The target is small ribosomal subunit protein bS6c from Pavlovaceae, possibly one domain of it.

Target sequence: MEKSVYRKYKTFVFFQPNLEKNAVLEILTKYYKTLSNKGSKFCFQNLGTKLFSYPIKGFSSGTYVQMTYIGNGELVKEISKQLSITESVIRHITIKKEDS

Starting minibinder, 83 residues: SYEKLYKLILDVLKSKNPEEKQERTFKLLDEVKKRVGKDKEKYDKILEAIVYYLWLGGGEDASDEEKEKIAKKIVKIIKKILQ

The two are predicted to dock like this:
Amino acid sequence: MEKSVYRKYKTFVFFQPNLEKNAVLEILTKYYKTLSNKGSKFCFQNLGTKLFSYPIKGFSSGTYVQMTYIGNGELVKEISKQLSITESVIRHITIKKEDS
Amino acid sequence: SYEKLYKLILDVLKSKNPEEKQERTFKLLDEVKKRVGKDKEKYDKILEAIVYYLWLGGGEDASDEEKEKIAKKIVKIIKKILQ
């Protein structure tokens, strides 16, 4: 059993624009089940569509979702791996946060 | 009583920024954990309802009256799951 420090993390995800609500829910279900299976608390927030300064993977905009969760480095790595293989995810960045 | 749950959900819906919404969401989840105890299946069902109705429901733009209706709906769902 690892001895790990649980911290608050924020993962910022840009999805392809114009995904249907059910498609977004289906993708997020994979992530929140991973978080729930590890006993994490989490919050997803749709922060709207953002224009990019230049195209990323051929897209001029993306839907910006913030995932805030309590976890450890192992959980962060697993979430990052799942995001990296998700076709509709243009980009993702994770930052570590102190308790607010 | 379910009044505390109603107020916690309503506070999430009335949040003014992402940080406030996250803080209030975590308080709501702490209360849900208290009520479900070790019943992971019920906890997961309540989480799904929260994600769907609080995130995908579009309540941020709703009037205060619509937010109250949304919060009451979520409380009804939680009642059914806990029963």
């Amino acid at each position: 059993m690892e001895k790990s420090v649980y911290r608050k993390y924020k993962t910022f995800v840009f999805f392809q624009p114009n995904l249907e609500k059910n498609a977004v829910l289906e993708i997020l279900t994979k992530y929140y089940k991973t978080l729930s299976n590890k006993g994490s608390k989490f919050c997803f927030q749709n922060l709207g569509t953002k224009l990019f300064s230049y195209p990323i993977k051929g897209f001029s905009s993306g839907t910006y979702v913030q995932m805030t969760y309590i976890g450890n480095g192992e959980l962060v790595k697993e979430i990052s791996k799942q995001l990296s293989i998700t076709e509709s995810v243009i980009r993702h960045i994770t930052i570590k946060k102190e308790d607010s | 009583s379910y009044e505390k749950l109603y107020k916690l959900i309503l506070d999430v819906l009335k949040s003014k920024n992402p940080e406030e919404k996250q803080e209030r969401t975590f308080k709501l989840l702490d209360e849900v954990k208290k009520r479900v105890g070790k019943d992971k299946e019920k906890y997961d069902k309540i989480l799904e309802a929260i994600v769907y109705y609080l995130w995908l429901g579009g309540g941020e733009d709703a009037s205060d009256e619509e937010k109250e209706k949304i919060a009451k709906k979520i409380v009804k769902i939680i009642k059914k799951i806990l029963q």

No laboratory test stands behind what follows: the structures and the effects on binding are all computed.

The first step is F26I. Phe26 sits on helix 2 of the binder, where its ring lies against Lys41, Phe42 and Ile70 of the target. For F26I, the model expects binding to fall, and by a large margin. It no longer settles on a dependable placement for the binder, so there are no new contacts to read. Isoleucine is also hydrophobic, so greasiness alone does not seem to be enough here; the likely shortfall is the size and flat face of the aromatic ring. The starting design remains the running best.

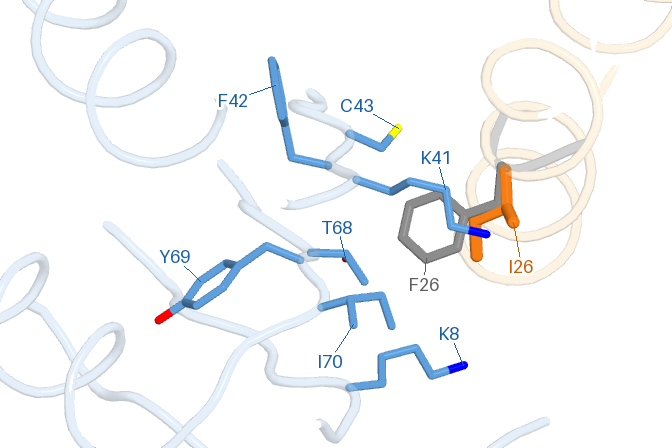
F26I, with the old side chain in gray, the new one in orange and target residues Lys41, Phe42, Thr68 and Ile70 among those in blue; the variant is laid onto the earlier design's pose. Dashes in these pictures mark polar contacts in a single prediction; only those that persist from model to model count as bonds in the text.

A change is made to the binder: K21L. Lys21 of the binder, also on helix 2, rests along Gln45 of the target. The predicted outcome for binding is a decline, again a large one, and the model finds no reliable pose for the variant. Leucine gives up the positive charge and the polar end of lysine, which probably suits a polar neighbor like Gln45 less well. One modest contact hardly accounts for so large a loss, though. The substitution is dropped.

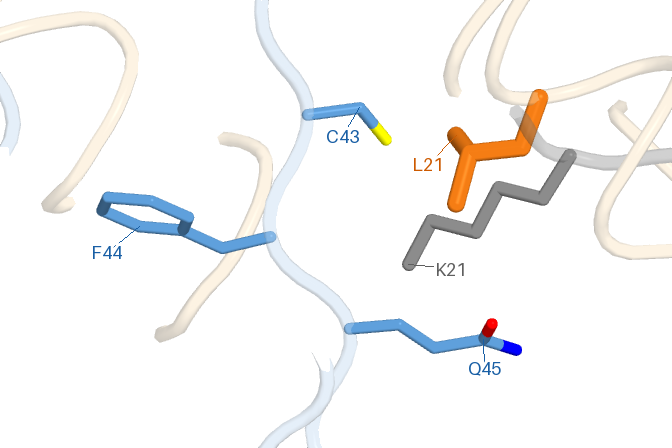
K21L on the binder, shown with target residues Cys43, Phe44 and Gln45.

The next step moves to helix 3 with K40M. Lys40 of the binder hydrogen-bonds to Asn37 of the target. Adding K40M to the binder should make binding much weaker, according to the model, which once more cannot place the variant with any certainty. Methionine keeps much of the length of lysine but has no charge and cannot replace its hydrogen bond. That fits the direction of the result, if not obviously its size. The running best is still the starting design.

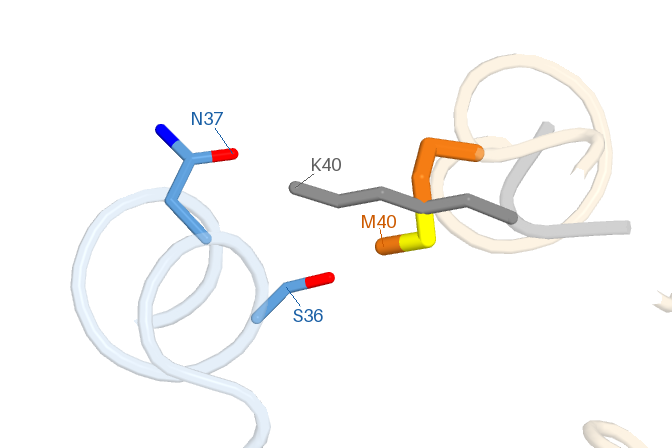
K40M on the binder, shown with target residues Ser36 and Asn37.

L56K falls near the end of helix 3. Leu56 lies against Lys21 and Leu25 of the target, while its backbone hydrogen-bonds to that same Lys21. Bearing the L56K substitution, the binder is predicted to bind the target with unchanged strength. The new lysine hydrogen-bonds to Asn22 of the target in place of the old contacts, and nearby Val51 and Trp55 of the binder pick up Phe44 and Leu25. A polar contact seems to make up for the lost hydrophobic one. With no gain to show, the substitution is not carried forward.

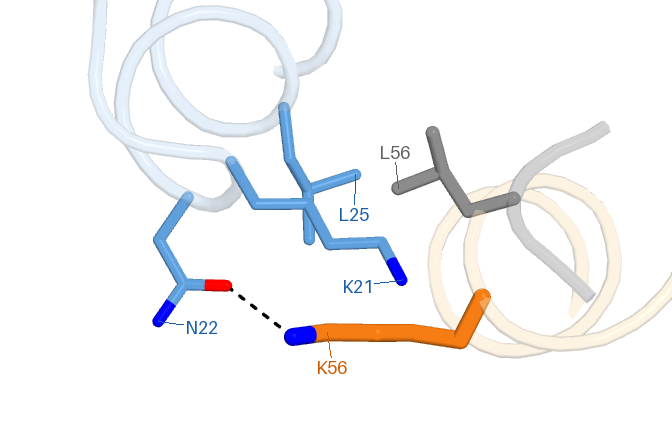
L56K on the binder, shown with target residues Lys21, Asn22 and Leu25.

The following step is L47Q, in the middle of helix 3, where Leu47 rests on Phe42 of the target. Mutant: L47Q; predicted classification: affinity-enhancing, by a plain margin. Gln47 stays against Phe42 and its side chain adds hydrogen bonds to the backbone of Ser40 and Phe42. Around it, Glu48 of the binder forms a salt bridge with Lys33 of the target, Trp55 reaches Leu25, and Lys40 trades Asn37 for the backbone of Ser36. The likely reason is that a polar side chain can use the exposed backbone here while leucine cannot. L47Q is kept and becomes the running best.

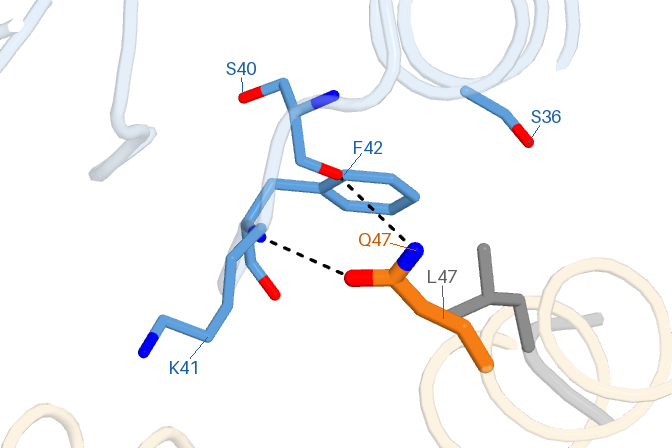
L47Q on the binder, shown with target residues Ser36, Ser40, Lys41 and Phe42.

Three substitutions arrive together next: L29W + E48V + V51Y. In the running best, Leu29 touches Lys41 of the target, Glu48 lies against Tyr32 and pairs with Lys33, and Val51 meets Tyr32, Phe42 and Phe44. L29W + E48V + V51Y is, by prediction, a plain loss for binding. Trp29 and Tyr51 both gain hydrogen bonds to the target's backbone, at Phe42 for the first and at Phe42 and Phe44 for the second. Val48 keeps Tyr32 but, having no charge, cannot hold the salt bridge. New contacts evidently do not guarantee a better prediction, and the trio cannot be untangled. The running best stands.

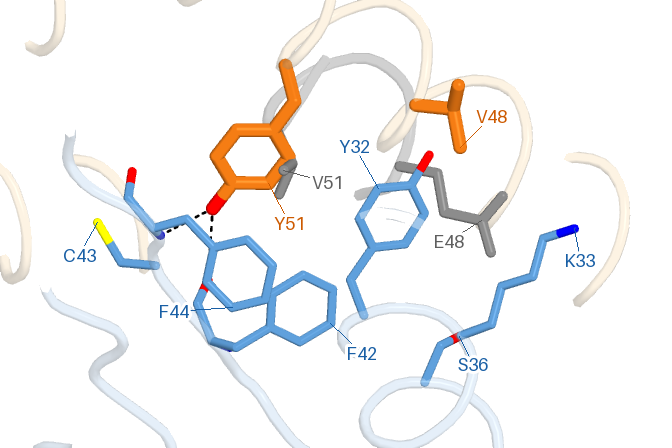
V51Y and E48V on the binder, shown with target residues Tyr32, Lys33, Ser36, Phe42, Cys43 and Phe44.

Another set of three follows: T25S + F26Q + E48Q. Thr25 touches Cys43 of the target; Phe26 now covers Lys41, Phe42, Thr68 and Ile70; Glu48 holds Tyr32 and Lys33. For T25S + F26Q + E48Q, the model expects binding to fall a long way, and it offers no trustworthy pose. Replacing the ring of Phe26 with a polar chain is a plausible contributor, given the mostly hydrophobic company it keeps, but the blame cannot be assigned from a combined change. None of the three is carried forward.

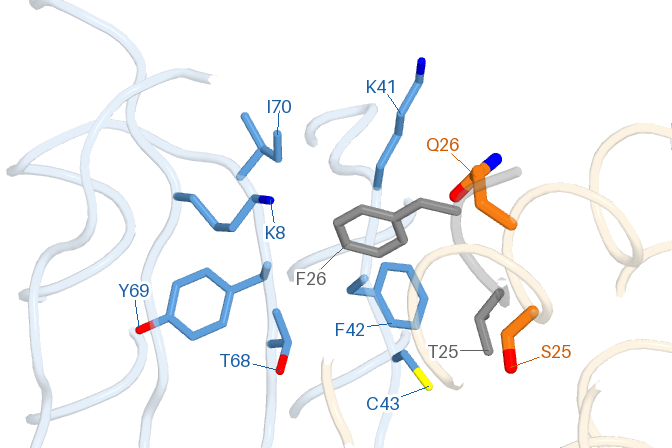
F26Q and T25S on the binder, shown with target residues Lys8, Lys41, Phe42, Cys43, Thr68, Tyr69 and Ile70.

A change is made to the binder: F26H, on its own this time, at the same Phe26 and against the same four target residues. The predicted outcome for binding is a large decline. The binder shifts to a different pose, in which His26 makes only a marginal contact with Ile95 of the target. Histidine keeps an aromatic ring, but a smaller and more polar one, which probably fits this hydrophobic surface poorly. The running best is unchanged.

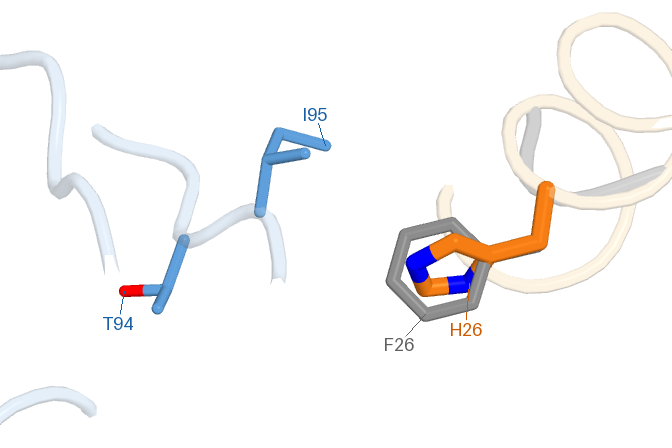
F26H on the binder, with the old binder laid onto the new pose, shown with target residues Thr94 and Ile95.

D44L is next, on helix 3, where Asp44 hydrogen-bonds to Ser36 of the target. Adding D44L to the binder should make binding no different, the model suggests. Leu44 simply rests against Ser36 instead. The salt bridge between Glu48 and the target's Lys33 disappears from the model, as does the bond from Lys40 to the backbone of Ser36, yet the prediction holds. The site seems to tolerate either a charged or a hydrophobic side chain. The substitution is not adopted.

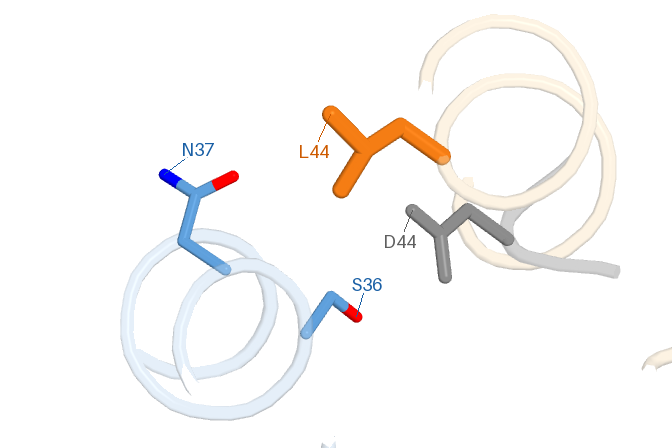
D44L on the binder, shown with target residues Ser36 and Asn37.

The step after that is W55F, toward the end of helix 3. Trp55 has the broadest contact of the helix, lying against Val24, Leu25, Leu28, Phe44, Gln45, Asn46 and Val65 of the target. Bearing the W55F substitution, the binder is predicted to bind with unchanged strength. Phe55 keeps all seven neighbors and adds the target's Lys21, while the Glu48 salt bridge again drops out. A smaller aromatic ring apparently still covers this hydrophobic patch. The running best keeps its tryptophan.

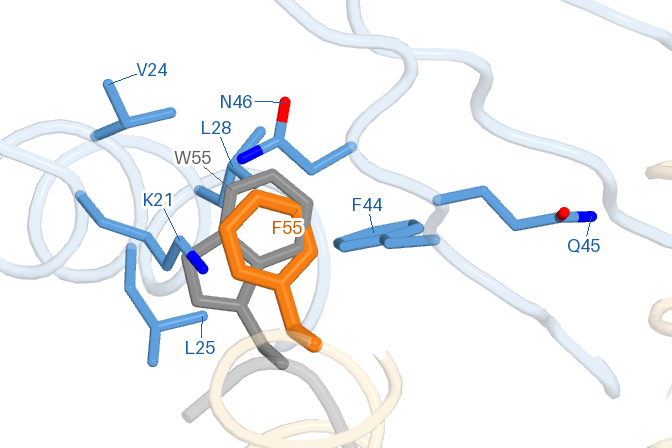
W55F on the binder, shown with target residues Lys21, Val24, Leu25, Leu28, Phe44, Gln45 and Asn46.

K21R + Q47V + E48K changes both helices at once. Lys21 lies along the target's Gln45, Gln47 bonds to the backbone of Ser40 and Phe42, and Glu48 pairs with Lys33. Mutant: K21R + Q47V + E48K; predicted classification: affinity-reducing, by a plain margin. Arg21 keeps Gln45. Val47 touches Tyr32 and Phe42 but has no side-chain hydrogen bonds to give, and Lys48 keeps Tyr32 while placing a positive charge near the positive Lys33. Either of those last two could hurt, and the step does not say which does. The running best stays as it is.

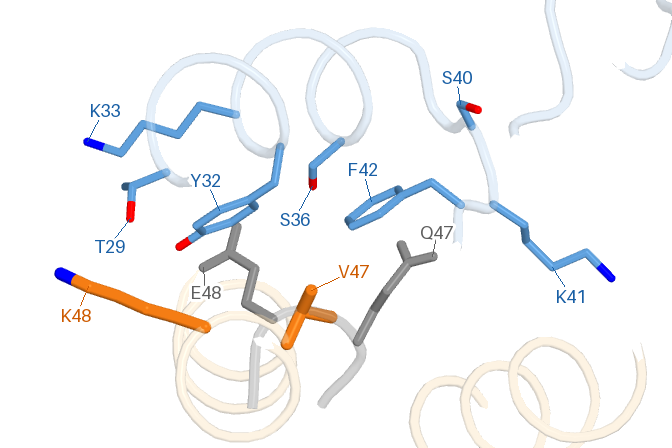
Q47V and E48K on the binder, shown with target residues Thr29, Tyr32, Lys33, Ser36, Ser40, Lys41 and Phe42.

E48F tests the same helix 3 position alone, again replacing the glutamate that touches Tyr32 and pairs with Lys33. E48F is a predicted loss for binding, a plain one. Phe48 still lies against Tyr32, but the salt bridge is gone, Gln47 loses its bond to the backbone of Ser40, and Val51 loses Tyr32. Removing the negative charge beside Lys33 may be part of the reason. It is unlikely to be all of it, since D44L and W55F also lose that bridge in the model at no predicted cost. The substitution is set aside.

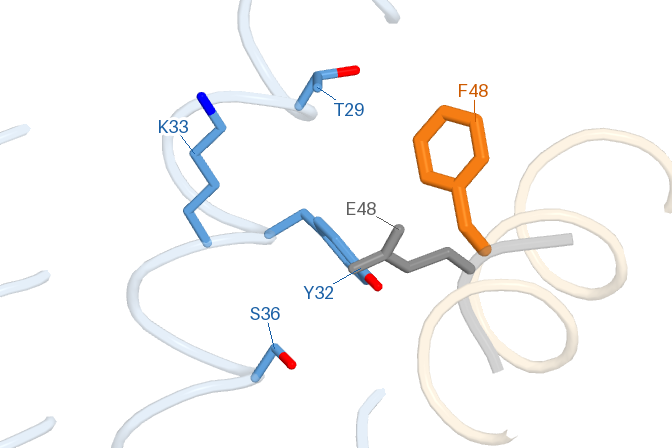
E48F on the binder, shown with target residues Thr29, Tyr32, Lys33 and Ser36.

Back on helix 2, the step is Q22L. Gln22 hydrogen-bonds to Lys8 of the target and rests against Thr68. For Q22L, the model expects binding to fall sharply, and no dependable pose comes back. Leucine is close in size but cannot hydrogen-bond through its side chain, so the lost polarity is the likely problem. The running best holds.

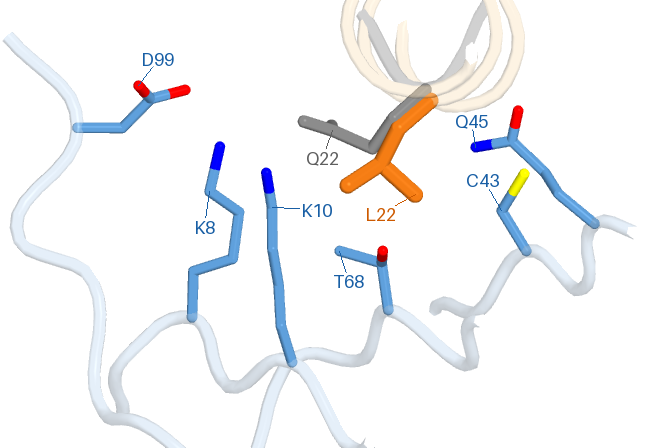
Q22L on the binder, laid onto the earlier design's pose, shown with target residues Lys8, Lys10, Cys43, Gln45, Thr68 and Asp99.

A change is made to the binder: E19V, near the start of helix 2, where Glu19 forms a salt bridge with Lys10 of the target. The predicted outcome for binding is a plain decline. Val19 has no lasting contact with the target, and the Glu48 salt bridge is missing too, although Trp55 gains a hydrogen bond to the backbone of the target's Lys21. An uncharged side chain cannot answer the charge of Lys10, which is the simplest explanation. Glu19 stays.

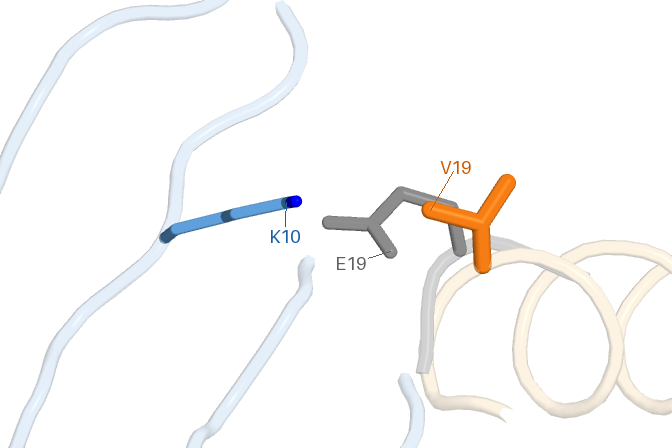
E19V on the binder, shown with target residue Lys10.

The next step combines L29Q + D44L + W55F. Leu29 touches Lys41 of the target, Asp44 bonds to Ser36, and Trp55 covers its wide hydrophobic patch. Adding L29Q + D44L + W55F to the binder should make binding plainly tighter, by the model's estimate. Gln29 keeps Lys41 and hydrogen-bonds to the backbone of Phe42; Leu44 reaches Lys33 and Ser36; Phe55 keeps most of the patch, without Gln45. Binder residues Lys33 and Tyr43 also gain bonds to the backbone of Gly39 and Ser40, while Gln47 loses both of its own. D44L and W55F are each neutral alone, so L29Q may matter most, but it is never tried by itself and the gain may need the combination. All three are carried forward in the new running best.

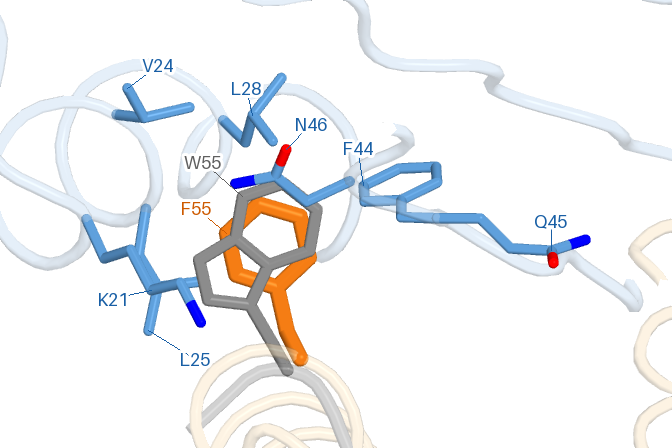
W55F on the binder, shown with target residues Lys21, Val24, Leu25, Leu28, Phe44, Gln45 and Asn46.

K76E lies on helix 4, away from the interface, where Lys76 has no steady contact with the target. Bearing the K76E substitution, the binder is predicted to bind the target more strongly, by a plain margin. Glu76 makes no steady contact either, so the interface does not explain the gain. A negative charge in place of a positive one might suit a lysine-rich target at a distance, but that is only a guess. K76E joins the running best.

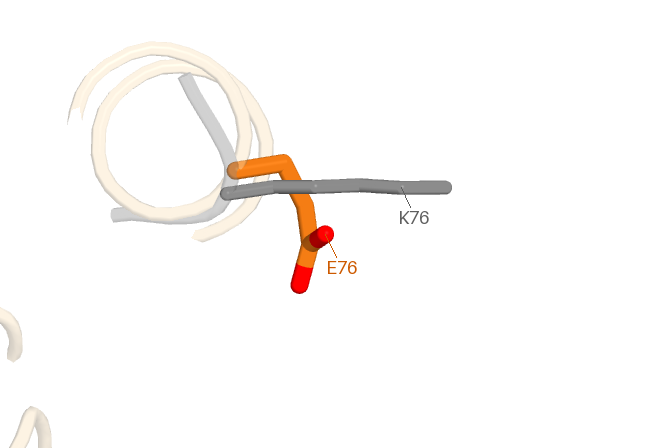
K76E on the binder, with no target residue close enough to be drawn.

The overall best design is therefore the one from this last step, carrying L29Q, D44L, L47Q, W55F and K76E, and it is predicted to bind far more strongly than the starting design.

Best design: SYEKLYKLILDVLKSKNPEEKQERTFKLQDEVKKRVGKDKEKYLKIQEAIVYYLFLGGGEDASDEEKEKIAKKIVEIIKKILQ

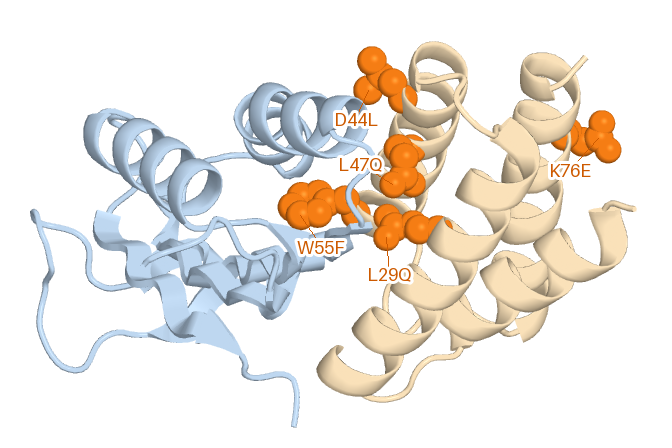
The whole complex, with the target in pale blue, the binder in pale orange and the side chains that differ from the start as orange spheres.

What the predictions favor for this target is a hydrophobic core framed by polar and charged contacts. Position 26 on helix 2 is the most demanding: keep phenylalanine against Lys41, Phe42, Thr68, Tyr69 and Ile70, since isoleucine and histidine each bring a large predicted loss alone, and glutamine does so in company. Position 55 on helix 3 wants an aromatic ring over Val24, Leu25, Leu28 and Phe44, and either tryptophan or phenylalanine serves.

Around that core, keep Gln22 for Lys8 and Glu19 for Lys10. Keep a lysine at 21 and at 40, where losing the charge is predicted to be costly, even though the contacts explain this only in part. Arginine at 21 is seen only in a losing combination. Glutamate is the safest choice at 48, near Lys33: every replacement comes with a predicted loss, though only phenylalanine is tested alone. Glutamine beats leucine at 47, and it may help at 29, where the evidence comes from a combination. Positions 44 and 56 look more forgiving, each accepting a swap between hydrophobic and charged side chains.

The things to avoid are hydrophobic side chains in place of the polar ones at 19, 21, 22 and 40, and any trimming of Phe26. It is also unwise to judge a substitution by its count of new contacts, because L29W + E48V + V51Y gains several and is still predicted to bind less well. K76E is a reminder of the reverse: a surface charge far from the interface can shift the prediction for reasons the contacts do not show.